# Reshaping a Nanobody Against an XRE-Family Regulator

An aspartate sits in a short loop between two helices, offering a negative charge beside a patch of hydrophobic side chains. It belongs to the target, an XRE-family transcriptional regulator from Pseudomonadota, and the binder placed against it was a nanobody. All structures and changes in binding described here came from computer modelling of the interface, not from measurement.

Target sequence: MKNKRRSFGKILRQIRVQSGFTQEALGLESGIDRSYISLIERGESSPTLDTILQLCTALDISLSYLAAKYESEMQQE

Starting nanobody: QVQLVESGGGLVQPRGSLRLSCAASGFTVSSAPMSWYRQAPGKEREMVSTIFSRNGRTNYSDSVKGRFTISRDNAKNTVYLHMNSLKPEDTAVYYCNAMVGILDPWGQGTQVTVSS

The predicted pose of the binder on its target:
């Protein structure tokens, strides 16, 4: 569980930075609290599906893109 | 197969202008977020600008806001970076990147040098 959260948090941070968002700016665009985004990226909270979908909309990515990046990260050992 | 080819770099005087091009093949530039990055010698690669496909939004790093403009030409399947008011600190290799597929393709880069 912790490894899964850390991998998701890593992928979210990578995608956010690629998109040119600070955590604050992504929070404003997505409607998700900045501190919650920070917790998710550090692997300290597991986002709900609704939160994931809001983040995808703000980042202009599909859920399938995010899932593919996550699955690829989980298999890199 | 997905490819990105950057062009348009060169040597320019301070306060000059350049337009960089990123020609894409294997996907449509309007279908994914597209970004410009740059890497100066001895520094980490940094985001410069992103253009989003869905809402037409653009993001810029603070260091280039007001001087650089990212744009998209769907007919040519190309993304541009219009660079104005260039400064010596803008000297770097500029890379194009697309958020498509697992690998997120990168171009080979184009050198921009702003003389002191």
């Amino acid at each position: 569980m912790k490894n899964k959260r850390r991998s998701f948090g890593k992928i979210l941070r990578q995608i956010r930075v690629q998109s040119g968002f600070t955590q604050e700016a992504l929070g404003l665009e997505s409607g998700i609290d900045r501190s919650y985004i920070s917790l998710i990226e550090r692997g300290e909270s597991s986002p709900t599906l609704d939160t994931i979908l809001q983040l995808c909309t703000a980042l202009d990515i599909s859920l399938s893109y995010l899932a593919a990046k996550y699955e690829s990260e989980m298999q890199q050992e | 197969q997905v490819q990105l080819v950057e062009s348009g770099g060169g040597l320019v005087q301070p306060r000059g202008s350049l337009r960089l091009s990123c020609a894409a093949s294997g996907f449509t530039v309007s279908s994914a977020p597209m970004s410009w990055y740059r890497q100066a010698p001895g520094k980490e690669r940094e985001m410069v600008s992103t253009i989003f496909s869905r809402n037409g939004r653009t993001n810029y790093s603070d260091s280039v806001k007001g001087r650089f403009t990212i744009s998209r030409d769907n007919a040519k399947n190309t993304v541009y970076l219009h660079m104005n008011s260039l400064k010596p600190e803008d000297t770097a290799v500029y890379y194009c990147n697309a958020m498509v597929g697992i690998l997120d393709p990168w171009g080979q880069g184009t050198q921009v040098t702003v003389s002191s």

Numbering runs sequentially along each chain, without an antibody numbering scheme. Target residues are always identified as such, and all others are the nanobody's.

In the starting model, CDR1 and CDR2 met target Asp60, and CDR2 also covered the target's Ser19, Gly20 and Phe21. CDR3 lay along the helix carrying target Tyr65 and Lys69. Each candidate was made from the running best, initially this starting design, and compared with it.

## 1. Phe52Leu/Val100Leu

Phe52 in CDR2 rested against the target's Ser19, Phe21, Leu59 and Asp60, while Val100 in CDR3 only grazed target Tyr65. Predicted affinity was about the same with both mutations, and neither was kept. The smaller Leu52 reached only target Phe21 and Asp60, and Leu100 remained peripheral. A new hydrogen bond from the Gly101 backbone to target Lys69 may have offset the lost packing.

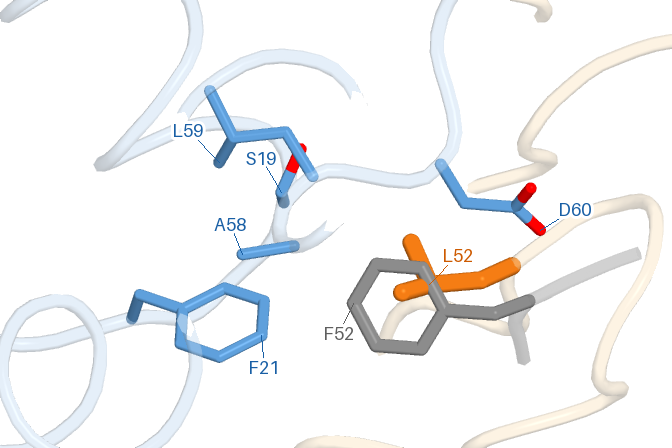
Phe52Leu, with the old side chain in gray, the new one in orange, and target residues including Ser19, Phe21, Leu59 and Asp60 in blue. Dashes in these pictures mark polar contacts in a single prediction; the discussion ignores those that don't recur across predictions.

## 2. Asn55Gln

Asn55 in CDR2 brushed target Glu29. Lengthening it to glutamine left predicted affinity essentially unchanged, and the running best stood. Gln55 found no lasting partner, as might be expected at the rim of the site. Nearby, Arg57 exchanged its contact with target Phe21 for a hydrogen bond to the backbone of target Ala58.

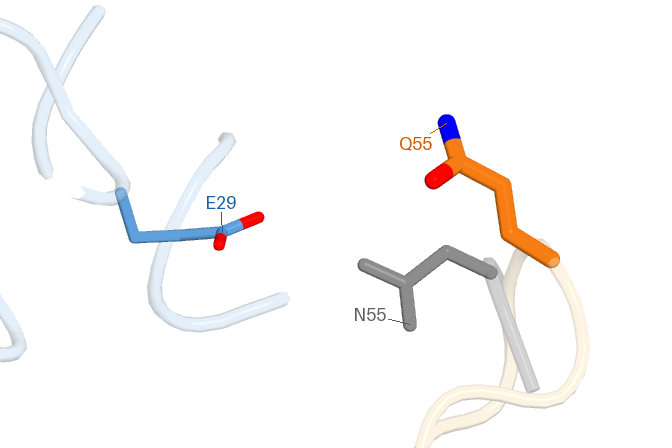
Asn55Gln beside target Glu29.

## 3. Phe52Tyr/Asn59Gln

Both mutations fell in CDR2, where Phe52 covered the patch around target Phe21 and Leu59, and Asn59 hydrogen-bonded to the backbone of target Ser19 while touching target Gly20. The candidate was expected to be a weaker binder and was dropped. It could not be placed reliably on the target. An added hydroxyl might crowd the hydrophobic patch, or a longer amide might overshoot its backbone partner, but the two effects could not be separated.

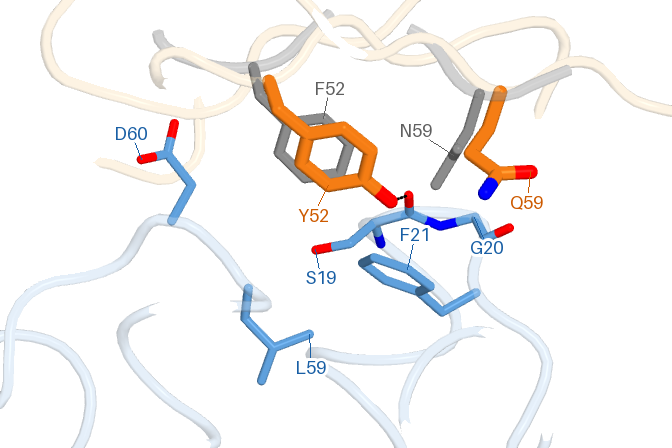
Phe52Tyr/Asn59Gln with target Ser19, Gly20, Phe21, Leu59 and Asp60.

## 4. Asp104Asn

Asp104 in CDR3 formed a salt bridge with target Lys69 and both touched and hydrogen-bonded to target Tyr65. Replacing it with the neutral amide made little difference to predicted affinity, so aspartate stayed. Asn104 lost steady contact with the target, while Met99 gained a contact with target Ser19. The salt bridge seemed dispensable in this design, perhaps because water weakens exposed charge pairs.

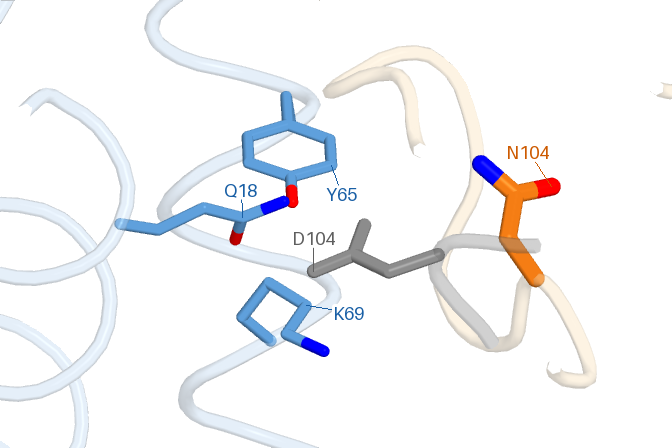
Asp104Asn with target Gln18, Tyr65 and Lys69.

## 5. Met99Arg/Ile102Ser

In CDR3, Met99 lay against the target's Ile15, Gln18 and Tyr65, and the Ile102 backbone hydrogen-bonded to target Lys69. Predicted affinity was higher for this pair, which became the running best.

Arg99 hydrogen-bonded to target Ser19 and lay along target Ile61 and Tyr65, whereas Ser102 only skimmed the neighbouring helix. Some contacts disappeared, including the hydrogen bond from Ser35 to the backbone of target Gln18. Arginine's long stem and polar tip plausibly suited this mixed surface, although neither mutation was tested alone.

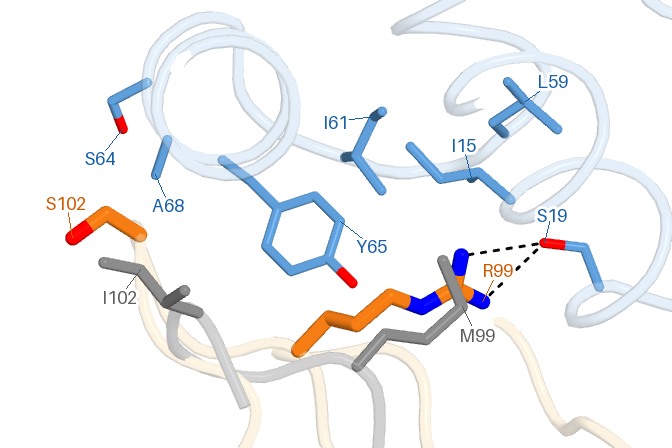
Met99Arg/Ile102Ser with target residues including Ser19, Ile61, Ser64 and Tyr65.

## 6. Arg57Ile/Arg99Tyr

Arg57 in CDR2 leaned on target Phe21 and formed a salt bridge with target Glu29. Arg99 in CDR3 touched the target's Ser19, Ile61 and Tyr65. With both replaced, predicted affinity was far lower, and the candidate was discarded. No dependable binding geometry emerged. Isoleucine cannot form a salt bridge, and a rigid tyrosine may not follow arginine's path, so either change could have contributed.

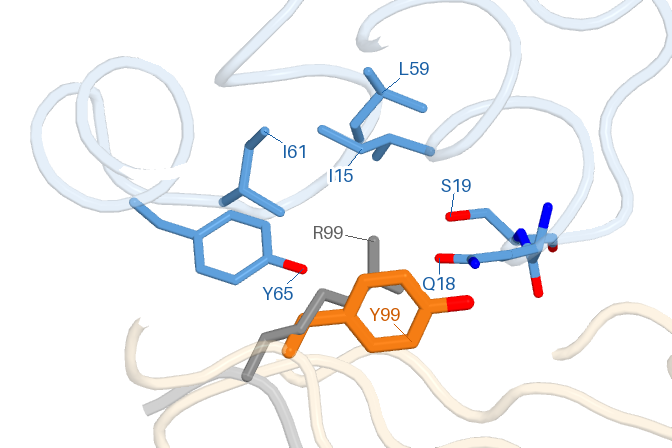
Arg99Tyr with target residues including Ser19, Ile61 and Tyr65.

## 7. Pro33Gly/Arg99Gly

Pro33 in CDR1 rested against target Asp60, and Arg99 bridged target Ser19 and the surface of target Ile61 and Tyr65. The double glycine candidate was expected to be a much weaker binder and was not retained. Its position on the target was uncertain. Glycine removes side-chain contacts and frees the backbone, which here may have loosened both loops.

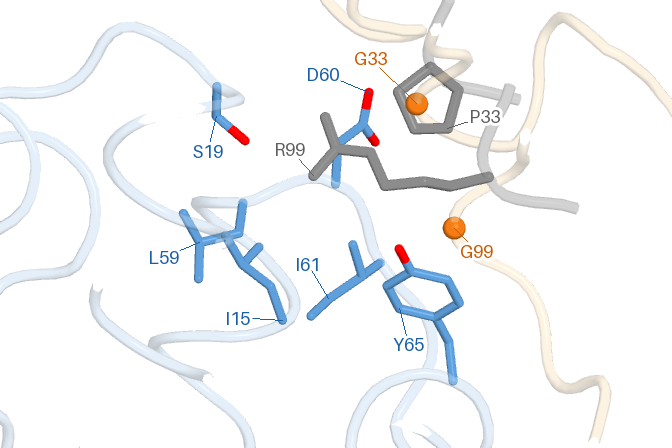
Pro33Gly/Arg99Gly with target residues including Ser19, Asp60, Ile61 and Tyr65.

## 8. Pro33Ala

The proline against target Asp60 was next changed on its own, to alanine. Predicted affinity was higher, and Ala33 joined the running best.

Alanine preserved the contact and added a backbone hydrogen bond to target Asp60. Proline lacks a backbone NH, so restoring that donor beside a carboxylate was a likely source of the gain. Arg99 also acquired a hydrogen bond to the backbone of target Leu59, although Arg54 let go of target Thr57.

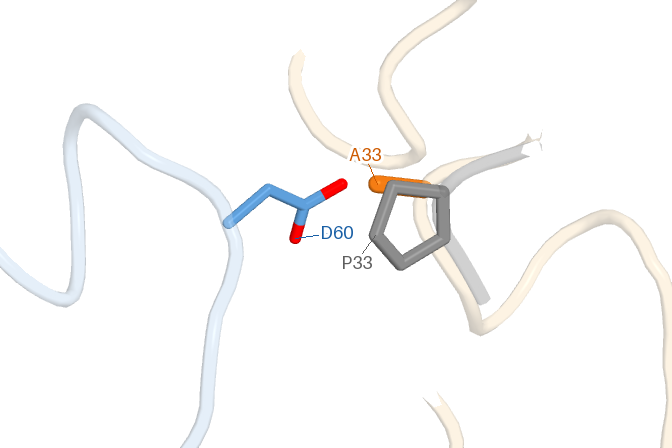
Pro33Ala beside target Asp60.

## 9. Phe52Leu

Phe52 still spanned the target's Ser19, Phe21, Leu59 and Asp60 when leucine was tried alone. The resulting candidate was expected to be a weaker binder, so phenylalanine remained. As in candidate 1, Leu52 lost target Ser19 and Leu59, and a new contact between Thr50 and target Ser19 did not compensate. The ring probably filled this patch better, a difference that the second mutation or the earlier background may have masked.

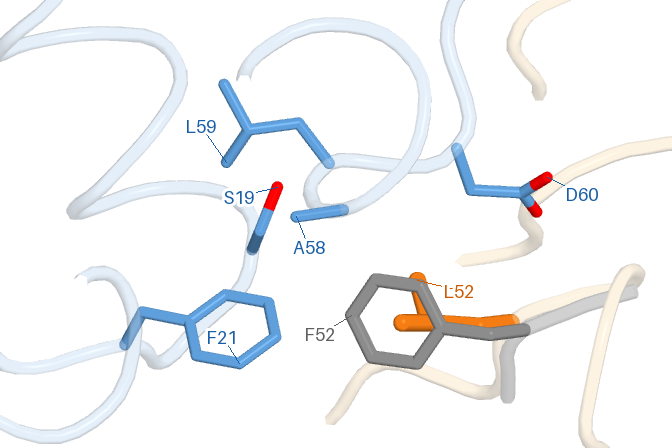
Phe52Leu with target residues including Ser19, Phe21, Leu59 and Asp60.

## 10. Ser102Thr

Ser102 in CDR3 now touched target Ser64. Threonine gave about the same predicted affinity and was not adopted. With its extra methyl group it also reached target Ala68, and framework Tyr37 gained a hydrogen bond to the backbone of target Gln18. However, the Gly101 backbone lost its bond to target Ser62, so the changes may have cancelled.

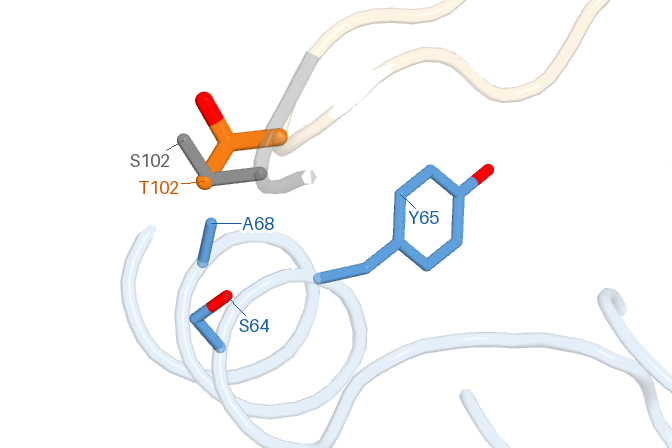
Ser102Thr with target Ser64, Tyr65 and Ala68.

## 11. Gly101Lys/Asp104Asn

In CDR3, the Gly101 backbone hydrogen-bonded to target Ser62, while Asp104 touched target Tyr65 and paired with target Lys69. Predicted affinity was far lower after the two mutations, and both were rejected.

Lys101 kept the backbone bond, and Asn104 hydrogen-bonded to target Tyr65 and Lys69, so the contacts hardly explained so large a drop. Added positive charge near the target lysine, or strain from replacing glycine, may have mattered. Asp104Asn alone had been tolerated, but in an earlier background.

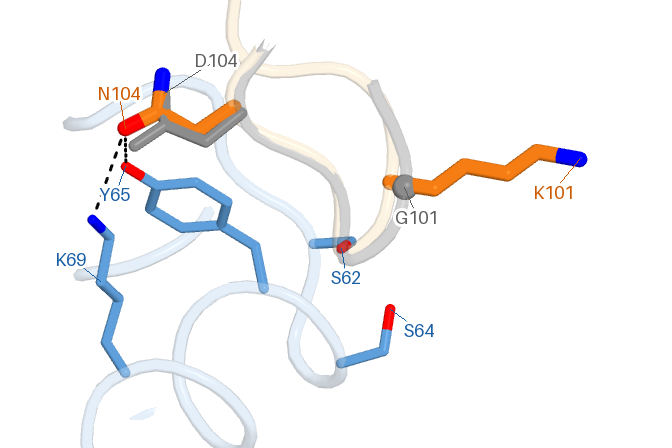
Gly101Lys/Asp104Asn with target Ser62, Ser64, Tyr65 and Lys69.

## 12. Asn59His/Ser102Asp

Asn59 in CDR2 met the backbone of the target's Ser19 and Gly20, and Ser102 in CDR3 touched target Ser64. This candidate was expected to be a far weaker binder, leaving the running best unchanged. The model gave no trustworthy arrangement of the complex. Histidine may have been too bulky against the backbone, or aspartate costly to bury without a positive partner.

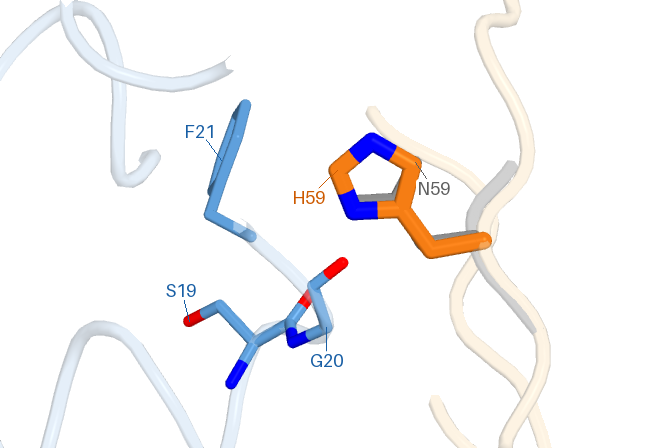
Asn59His with target Ser19, Gly20 and Phe21.

## 13. Asn55Gln/Ser102Thr

Two earlier mutations were combined, at Asn55 on the fringe of target Glu29 and at Ser102 against target Ser64. Together they gave higher predicted affinity, and both entered the running best.

Thr102 again reached target Ala68, while Gln55 again had no stable contact. Arg54 settled against target Glu29 and hydrogen-bonded to the backbone of target Thr57, and Thr50 met target Ser19. Contacts from Phe52 to target Leu59 and from Gly101 to target Ser62 were lost. Since neither mutation had helped alone, the gain may have reflected a small repositioning of the loops.

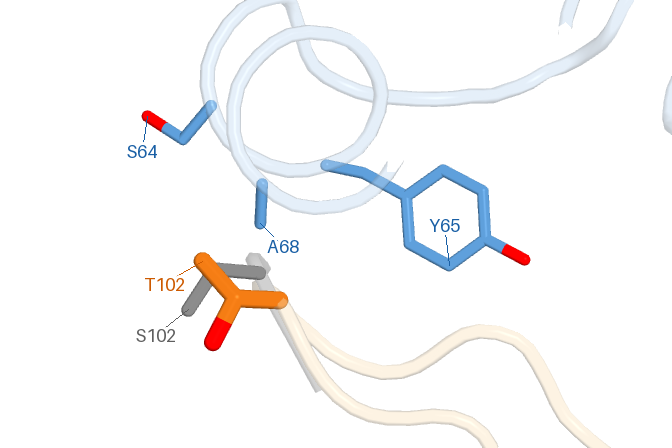
Ser102Thr with target Ser64, Tyr65 and Ala68.

## 14. Ala33Lys/Arg99Leu

Ala33 sat against target Asp60. Arg99 hydrogen-bonded to target Ser19 and the backbone of target Leu59 while lying along target Ile61 and Tyr65. The candidate had lower predicted affinity and was set aside.

Lys33 took over both hydrogen bonds, but Leu99 touched only target Tyr65. Framework residues Tyr37 and Met47 also lost their packing around target Gln18 and Gly20. Supplying the same polar contacts from another loop apparently did not replace the fit of the original pair.

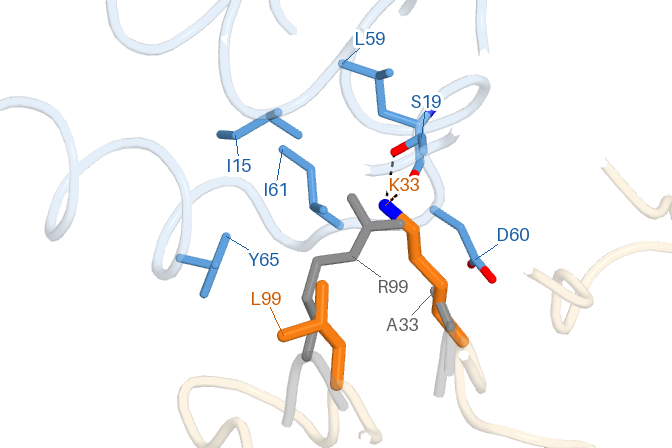
Ala33Lys/Arg99Leu with target residues including Ser19, Leu59, Asp60, Ile61 and Tyr65.

## 15. Thr50Ser

Thr50 in CDR2 hydrogen-bonded to the backbone of target Gln18 and pressed against target Ser19. Although serine lacks only a methyl group, the candidate was expected to be a much weaker binder, and threonine stayed. Ser50 made only glancing contact with either residue, and Arg54 lost contacts with target Glu29 and Ala58. The methyl probably both filled space and held the hydroxyl in a useful orientation.

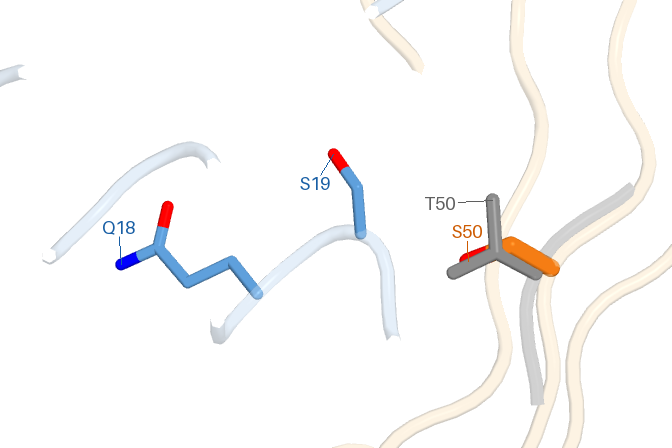
Thr50Ser with target Gln18 and Ser19.

## 16. Ser35Gly

Ser35 in CDR1 by now only grazed target Gln18. Removing its side chain gave higher predicted affinity, and the candidate became the running best.

Gly35 made no steady contact itself. However, Thr50 gained a hydrogen bond to the backbone of target Ser19, and Phe52 recovered target Leu59, while Met47 lost target Gln18. Deleting an underused hydroxyl may have given the neighbouring residues room to settle.

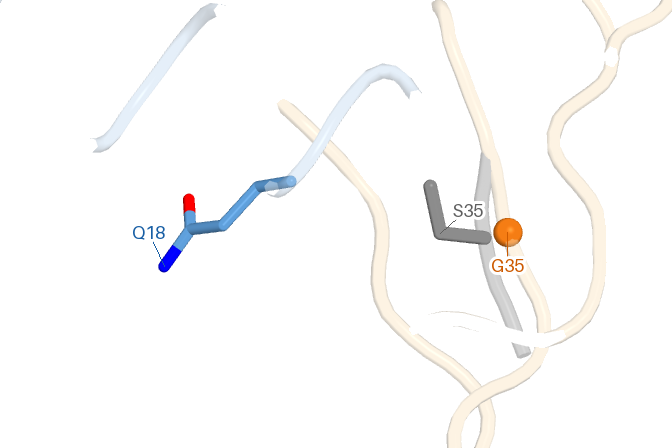
Ser35Gly beside target Gln18.

## 17. Asn59Arg/Leu103Phe

Asn59 in CDR2 still hydrogen-bonded to the backbone of target Ser19 and touched target Gly20, while Leu103 in CDR3 brushed target Tyr65. With both enlarged, predicted affinity was far lower, and neither mutation was carried forward.

Arg59 bonded to the backbone of target Gly20 instead and reached target Phe21, whereas Phe103 stayed marginal. Thr50 lost its packing against target Ser19, and Arg54 lost its bonds to target Glu29 and Thr57. The longer arginine may have displaced CDR2, although an indirect effect of Phe103 could not be excluded.

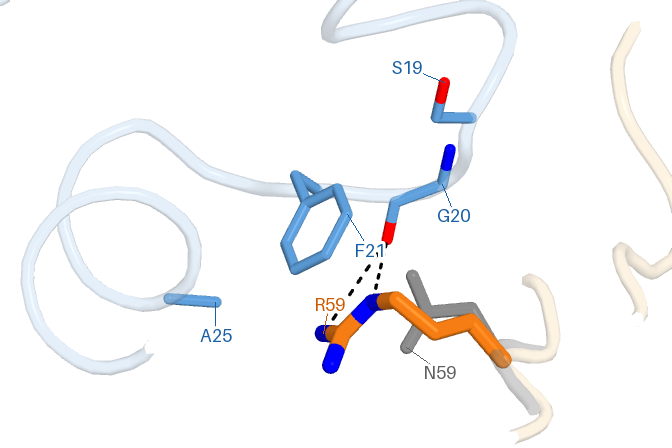
Asn59Arg with target Ser19, Gly20, Phe21 and Ala25.

## What the target wants from a binder

The best design overall was candidate 16, carrying Pro33Ala/Ser35Gly/Asn55Gln/Met99Arg/Ser102Thr relative to the start, where position 102 had been isoleucine. Its interface was modelled with confidence, and it was expected to be a far stronger binder than the starting nanobody.

Final nanobody: QVQLVESGGGLVQPRGSLRLSCAASGFTVSSAAMGWYRQAPGKEREMVSTIFSRQGRTNYSDSVKGRFTISRDNAKNTVYLHMNSLKPEDTAVYYCNARVGTLDPWGQGTQVTVSS

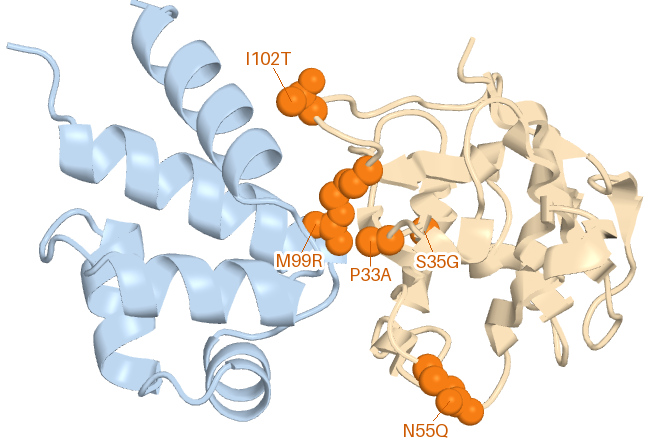
The final complex, with the target in pale blue, the nanobody in pale orange and side chains that differ from the start as orange spheres.

The predictions favored a close fit to the exposed backbone from target Gln18 to Gly20. Thr50 and Asn59 supplied compact hydrogen-bonding groups, framework Tyr37 and Met47 flanked them, and glycine at position 35 appeared to leave useful room. Phenylalanine at position 52 best covered target Phe21 and Leu59.

Target Asp60 was served by Ser53 as a hydrogen-bond donor and by a small, non-proline residue, Ala33, while Arg54 and Arg57 paired with target Glu29. In CDR3, the predictions favored Arg99, which combined bonds to target Ser19 and Leu59 with packing along target Ile61 and Tyr65. Thr102 and Asp104 completed the edge at target Ser64, Tyr65 and Lys69, although the salt bridge was not always needed.

The clearest changes to avoid were shrinking Thr50 or Phe52. Every candidate that enlarged Asn59, replaced Arg99 or replaced Gly101 also had lower predicted affinity, but each carried a second mutation, so those warnings were less certain.